Reshaping a minibinder for very short patch repair endonuclease

The target is bacterial very short patch repair endonuclease: MDKVSSTQRSWIMSRVRSQNSQAELVVRRLIYSMGFRYRLHRKDLPGKPDIVLARLKCVVFVNGCFWHQHRCKRGNRRPASNREYWIKKLQRNVSRDRLNIAKLKKQGWAVLVVWECQTAQRGGERLKRVVSKFLANRGQRPIKARP

The starting binder is: GEGKAEAMAAYNSGGISDADLAHMKSVIQRFLDSGNSPDSITDSDLDFLARFYQKLDKAKDAVKALGTKEAEEMADELDMVMNFAKKIYFTKSQ

Here is the predicted structure of the unmutated complex.
Amino acid sequence: MDKVSSTQRSWIMSRVRSQNSQAELVVRRLIYSMGFRYRLHRKDLPGKPDIVLARLKCVVFVNGCFWHQHRCKRGNRRPASNREYWIKKLQRNVSRDRLNIAKLKKQGWAVLVVWECQTAQRGGERLKRVVSKFLANRGQRPIKARP
Amino acid sequence: GEGKAEAMAAYNSGGISDADLAHMKSVIQRFLDSGNSPDSITDSDLDFLARFYQKLDKAKDAVKALGTKEAEEMADELDMVMNFAKKIYFTKSQ
Repeated sequence: MDKVSSTQRSWIMSRVRSQNSQAELVVRRLIYSMGFRYRLHRKDLPGKPDIVLARLKCVVFVNGCFWHQHRCKRGNRRPASNREYWIKKLQRNVSRDRLNIAKLKKQGWAVLVVWECQTAQRGGERLKRVVSKFLANRGQRPIKARP
Repeated sequence: GEGKAEAMAAYNSGGISDADLAHMKSVIQRFLDSGNSPDSITDSDLDFLARFYQKLDKAKDAVKALGTKEAEEMADELDMVMNFAKKIYFTKSQ
């Protein structure tokens, strides 16, 4: 019983890890290609931002559209089953996000939110412009682009 | 260690059964094998995913209440599974 459950949990976790970072990977590769360097998953910062550019005092969140109620097709959907649970859960997530962003800004961090749907666009030119403009507004030159 | 056993006990309070894990494994396997096709997921799977998500959330809350390093690691893993369950759900329900 316990051994079977442990094996199933490990299998699930293995598959989930391989998939869960795809949107983050798109954003990380983009930032790296622009010549910027970052740290991942600073747990000591409000909201545990996905990407931290400490030199620029910038953080980037890569948010799932449904979970964080983005105003796109994915983010506007609500499950039919257990609607009261989902409504309350999603409202708590939005409130938590707003609080964490306010705390970060109060600490002097610039905050960019990149939505999952933005990372799926073919070519990625709009995402490139959004990220580039955000980083350029901090008044810093890229260290150097790498091949 | 004592911290890992304590975290597992808190996890168990969320009510995730062996059958739930087997069902989630089946859903993940079908979804990935099909190239993330919504056709691999049934309406019964959607009902399951919604209920499983609630159990995961309950387990995560119980684990996080412990405040230990082991508990935080487990809570992070539960978050990853919850996010993937959500992805599957909304791929099908689009």

Every structure and every effect on binding here comes from a model that predicts and scores interfaces, not from measurement.

We begin with A50F+E72D, comparing it with the starting binder, our first reference. Binder A50, in helix 3, only grazes target W86, while E72, in helix 4, forms a salt bridge with target K48. The mutant is superior by the score and becomes the reference. F50 lies against target N82, Y85 and W86, and binder Y89 gains hydrogen bonds to target S81 and N82. The added packing plausibly outweighs the bridge that the shorter D72 loses.

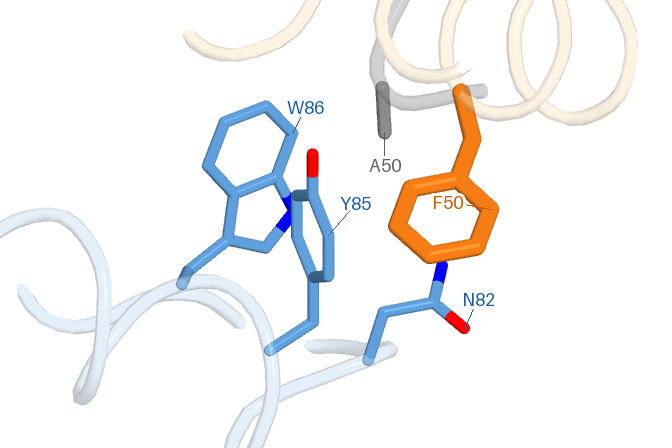
A50F beside target N82, Y85 and W86, with the old side chain gray, the new one orange and target residues blue. These views use one predicted model apiece and draw its polar contacts as dashes; the description keeps to bonds found in a majority of the models.

Next is Y53F+T91E. Binder Y53, in helix 3, rests on target Y85 and W86; T91, in helix 4, has no steady partner. The calculation disfavors this pair. F53 keeps only W86, E91 finds nothing, and binder Y89 loses its hydrogen bond to target N82. Those losses may matter, but we cannot assign them to either mutation.

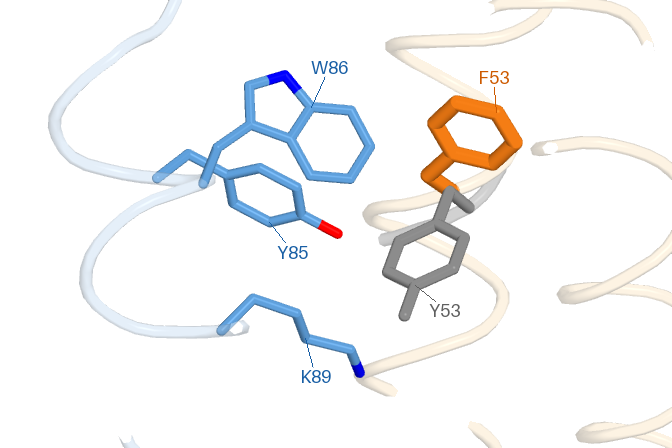
Y53F with target Y85, W86 and K89.

In K25I+N83E, the helix 2 lysine packs against target W11, and the helix 4 asparagine makes no lasting contact. The score is essentially unchanged, so the reference stays. I25 spreads across target Q8, W11 and I12, and E83 brushes target W67. More contact does not automatically mean better predicted binding.

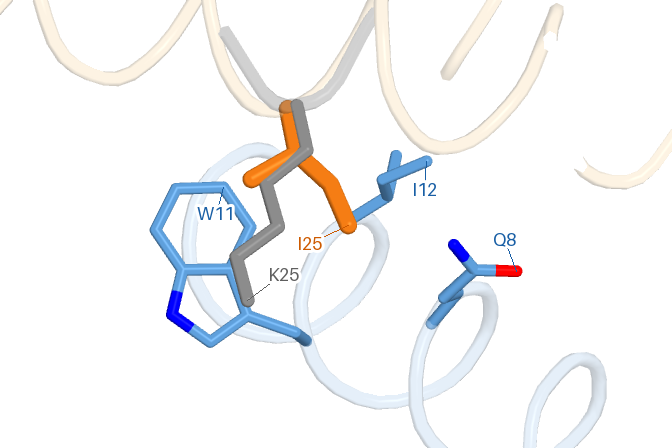
K25I with target Q8, W11 and I12.

Now take L21S+Y89L. Binder L21, in helix 2, nestles among target S5, Q8, R9 and I12. Binder Y89, in helix 4, hydrogen-bonds to target S81 and N82 and leans on W86. This mutant is far inferior by the score. The model cannot place it reliably, perhaps because two separate patches suffer at once: serine offers little nonpolar surface, and leucine has no hydroxyl.

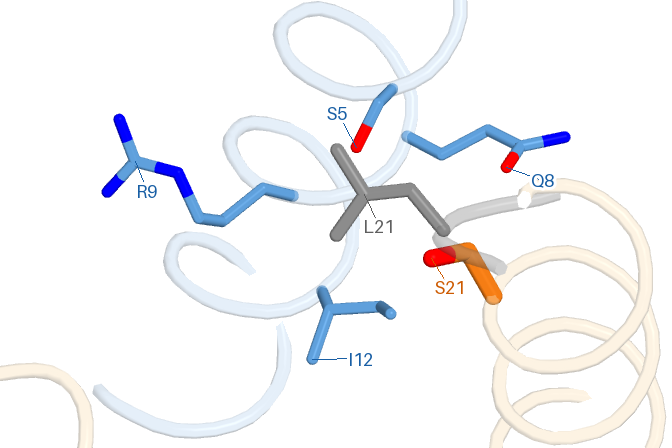
L21S with target S5, Q8, R9 and I12.

L21Q+D57H+F90I changes that same leucine, along with D57 in helix 3, which pairs with target K89, and F90 in helix 4, which covers target F66, W67, P79 and W86. It is strongly disfavored by the calculation. No trustworthy pose emerges. Losing a nonpolar side chain, a negative charge or an aromatic ring could each contribute.

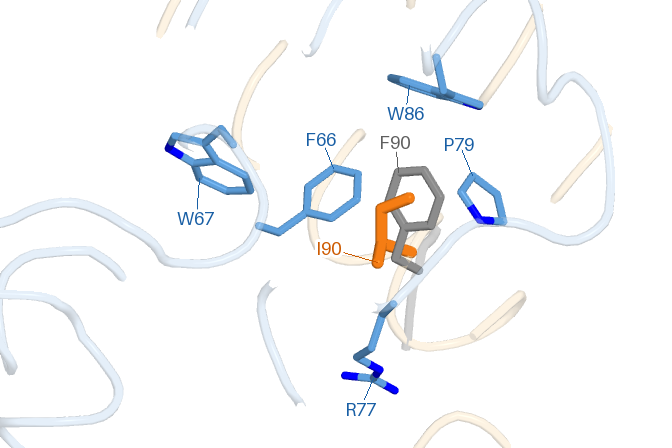
F90I with target F66, W67, R77, P79 and W86.

With V81S+Y89V, both mutations fall in helix 4, where V81 touches target I12 and Y89 holds target S81, N82 and W86. The result is far inferior by the score, and the binder's placement is uncertain. Both mutants lacking Y89 fare badly, which suggests the tyrosine matters, although each also makes a nonpolar contact polar.

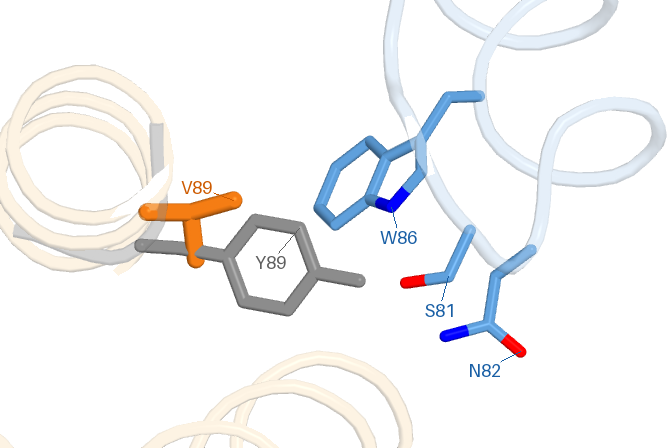
Y89V, laid onto the reference pose, with target S81, N82 and W86.

Y53T+E77I replaces the tyrosine on target Y85 and W86, and a helix 4 glutamate that packs on target M13 and forms a salt bridge with R17. The calculation disfavors it. T53 still reaches both aromatics, and I77 keeps M13 but cannot pair with R17. The missing bridge is a likely cost, as is threonine's smaller surface.

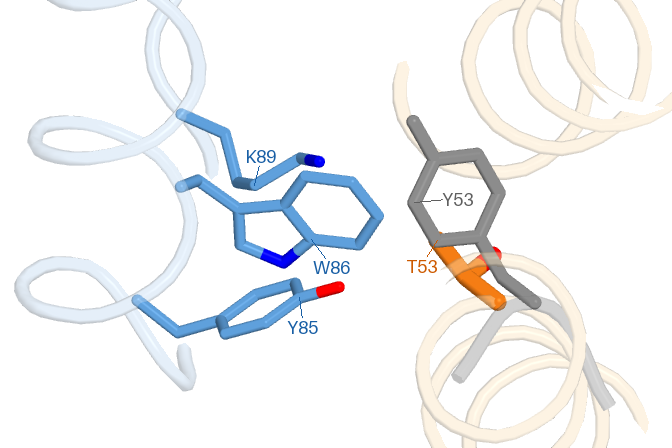
Y53T with target Y85, W86 and K89.

Consider F50I+F90P. Binder F50 contacts target N82, Y85 and W86, while F90 contacts target F66, W67, P79 and W86. This one is inferior by the score. The pose shifts: I50 now meets target F66, P79 and W86, P90 only skims target R74 and E116, and binder D76 loses salt bridges to target K43 and K48. Proline removes a broad ring and tends to disrupt helices, which may explain the movement.

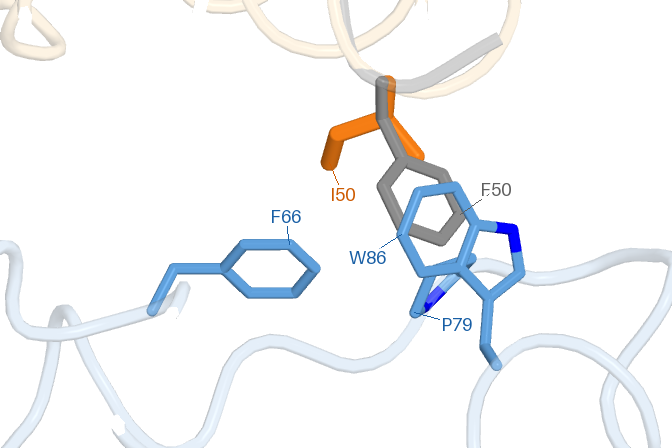
F50I with target F66, P79 and W86, the old binder laid onto the new pose.

In L32I+Q54S, the helix 2 leucine lies along target R15 and Q19, and the helix 3 glutamine touches target Y85. The mutant is disfavored by the calculation. I32 keeps both partners, but S54 scarcely reaches Y85, and binder I28 loses target R15. Altered branching and a shorter side chain probably loosen the fit.

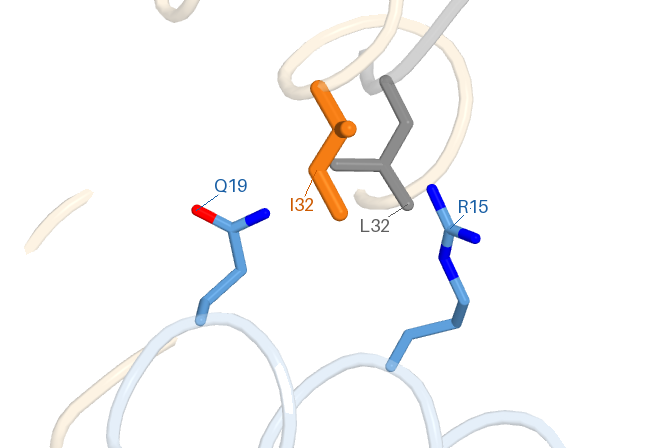
L32I with target R15 and Q19.

K25N+K86M exchanges two binder lysines, one on target W11, the other, in helix 4, on target W67 and W86. The calculation favors it, and it becomes the reference. N25 hydrogen-bonds to the backbone of target Q8 and packs on W11 and I12, while M86 adds target F66 to the lysine's partners. Methionine should suit this aromatic cluster, and shedding positive charge may help against so basic a target.

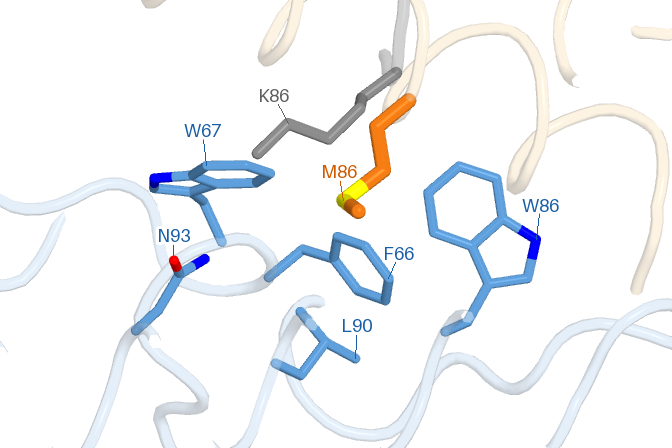
K86M with target F66, W67, W86, L90 and N93.

We turn to I28N+F84L. Binder I28, in helix 2, sits against target W11, I12 and R15; F84, in helix 4, against target V16 and Q19. By the score, this mutant is inferior. N28 makes only glancing contact with R15 and Q19, L84 keeps just V16, and binder N25 loses its bond to target Q8. This target helix seems to prefer fuller nonpolar cover.

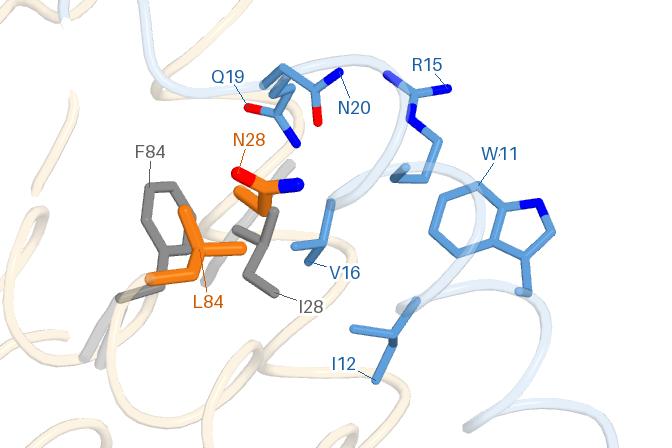
I28N and F84L with target W11, I12, R15, V16, Q19 and N20.

Then comes Y53F+D79E. Binder Y53 now touches target W67, Y85, W86 and K89, while D79, in helix 4, has no regular partner. The mutant is superior by the score and takes over as the reference. F53 keeps all those contacts, and E79 packs on target W67 and forms a salt bridge with R96. Since Y53F also appeared in a disfavored pair, glutamate's extra reach is the likelier explanation, though the background differs too.

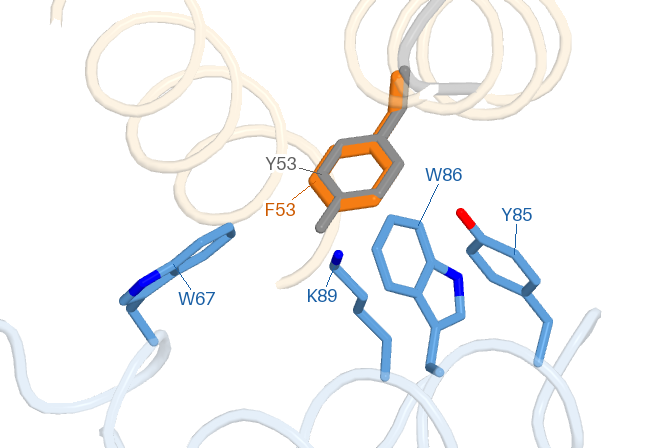
Y53F with target W67, Y85, W86 and K89.

In N25Y+E73M, binder N25 hydrogen-bonds to target R15 and the Q8 backbone and packs on W11 and I12; E73, in helix 4, just brushes target K43. The calculation disfavors the change. Y25 retains only W11, and M73 has no steady contact. The bulky ring probably cannot settle where asparagine does.

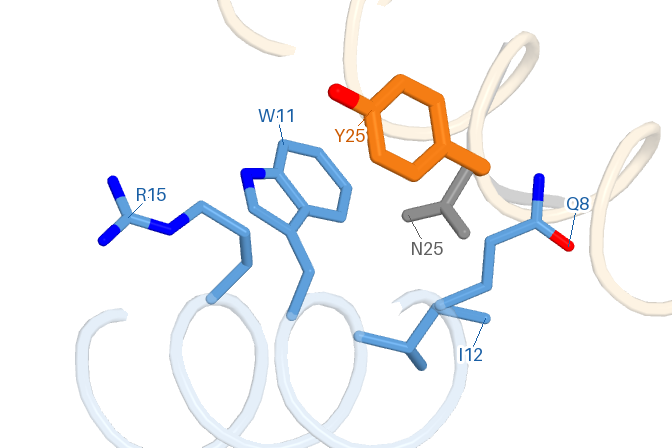
N25Y with target Q8, W11, I12 and R15.

For F50M+R51S+T91E, binder F50 rests on target N82, Y85 and W86, neighboring R51 has no stable contact, and T91 now hydrogen-bonds to target R77. This mutant is favored by the calculation and becomes the reference. M50 touches only W86, and neither S51 nor E91 holds a partner, although binder D57 gains a hydrogen bond to target Y85 and F90 reaches target R78. The contacts do not clearly explain the gain; a more negative binder may suit this target.

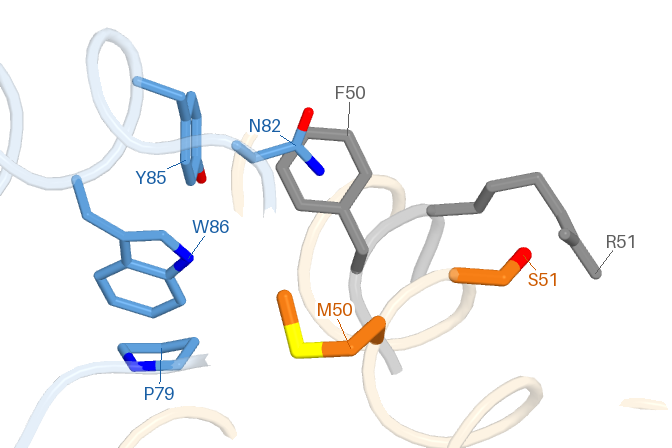
F50M and R51S with target P79, N82, Y85 and W86.

L32R+F53L alters the leucine on target R15 and Q19 and the phenylalanine among target W67, Y85, W86 and K89. It is inferior by the score. R32 hydrogen-bonds to the R15 backbone and keeps Q19, but L53 holds only W86. Reduced packing and a positive charge near an arginine are both plausible costs.

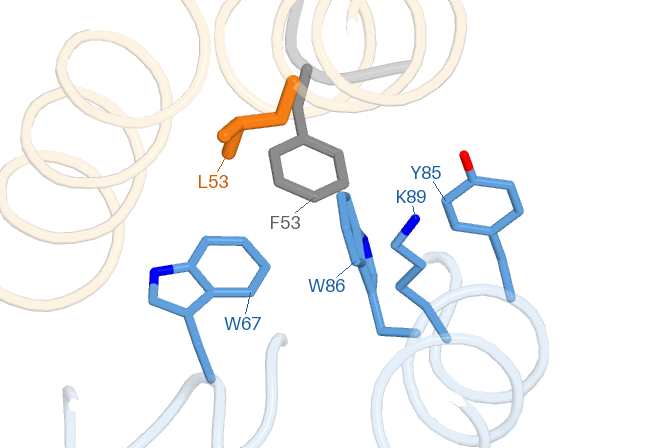
F53L with target W67, Y85, W86 and K89.

The best design overall is therefore the reference carrying K25N+A50M+R51S+Y53F+E72D+D79E+K86M+T91E. It is far superior to the start by the score, and its interface is predicted with confidence.

Its sequence is: GEGKAEAMAAYNSGGISDADLAHMNSVIQRFLDSGNSPDSITDSDLDFLMSFFQKLDKAKDAVKALGTKEADEMADELEMVMNFAMKIYFEKSQ

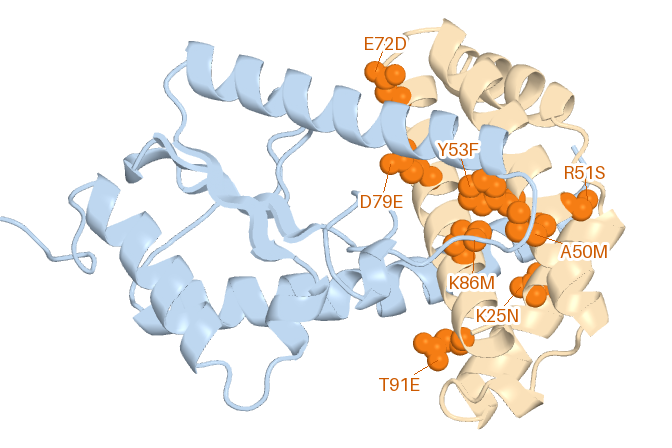
The final complex, with the target pale blue, the binder pale orange and side chains that differ from the start as orange spheres.

So what does this target want? Because mutations always come in groups, each preference is an inference. Along the target helix from S5 to Q19, the predictions favor nonpolar binder residues L21, I28, L32, V81 and F84, with a compact hydrogen-bonding asparagine at 25. Around target F66, W67, P79, Y85 and W86, they favor aromatics at binder positions 53, 89 and 90, methionine at 86, and methionine or phenylalanine at 50. They also favor acidic partners for the target's positive charges: binder D57 for K89, D76 for K48, E77 for R17 and E79 for R96.

The predictions argue against making the nonpolar contacts polar, trading the rings at 53, 84, 89 and 90 for smaller side chains, placing proline at 90, and adding positive charge beside the target's arginines.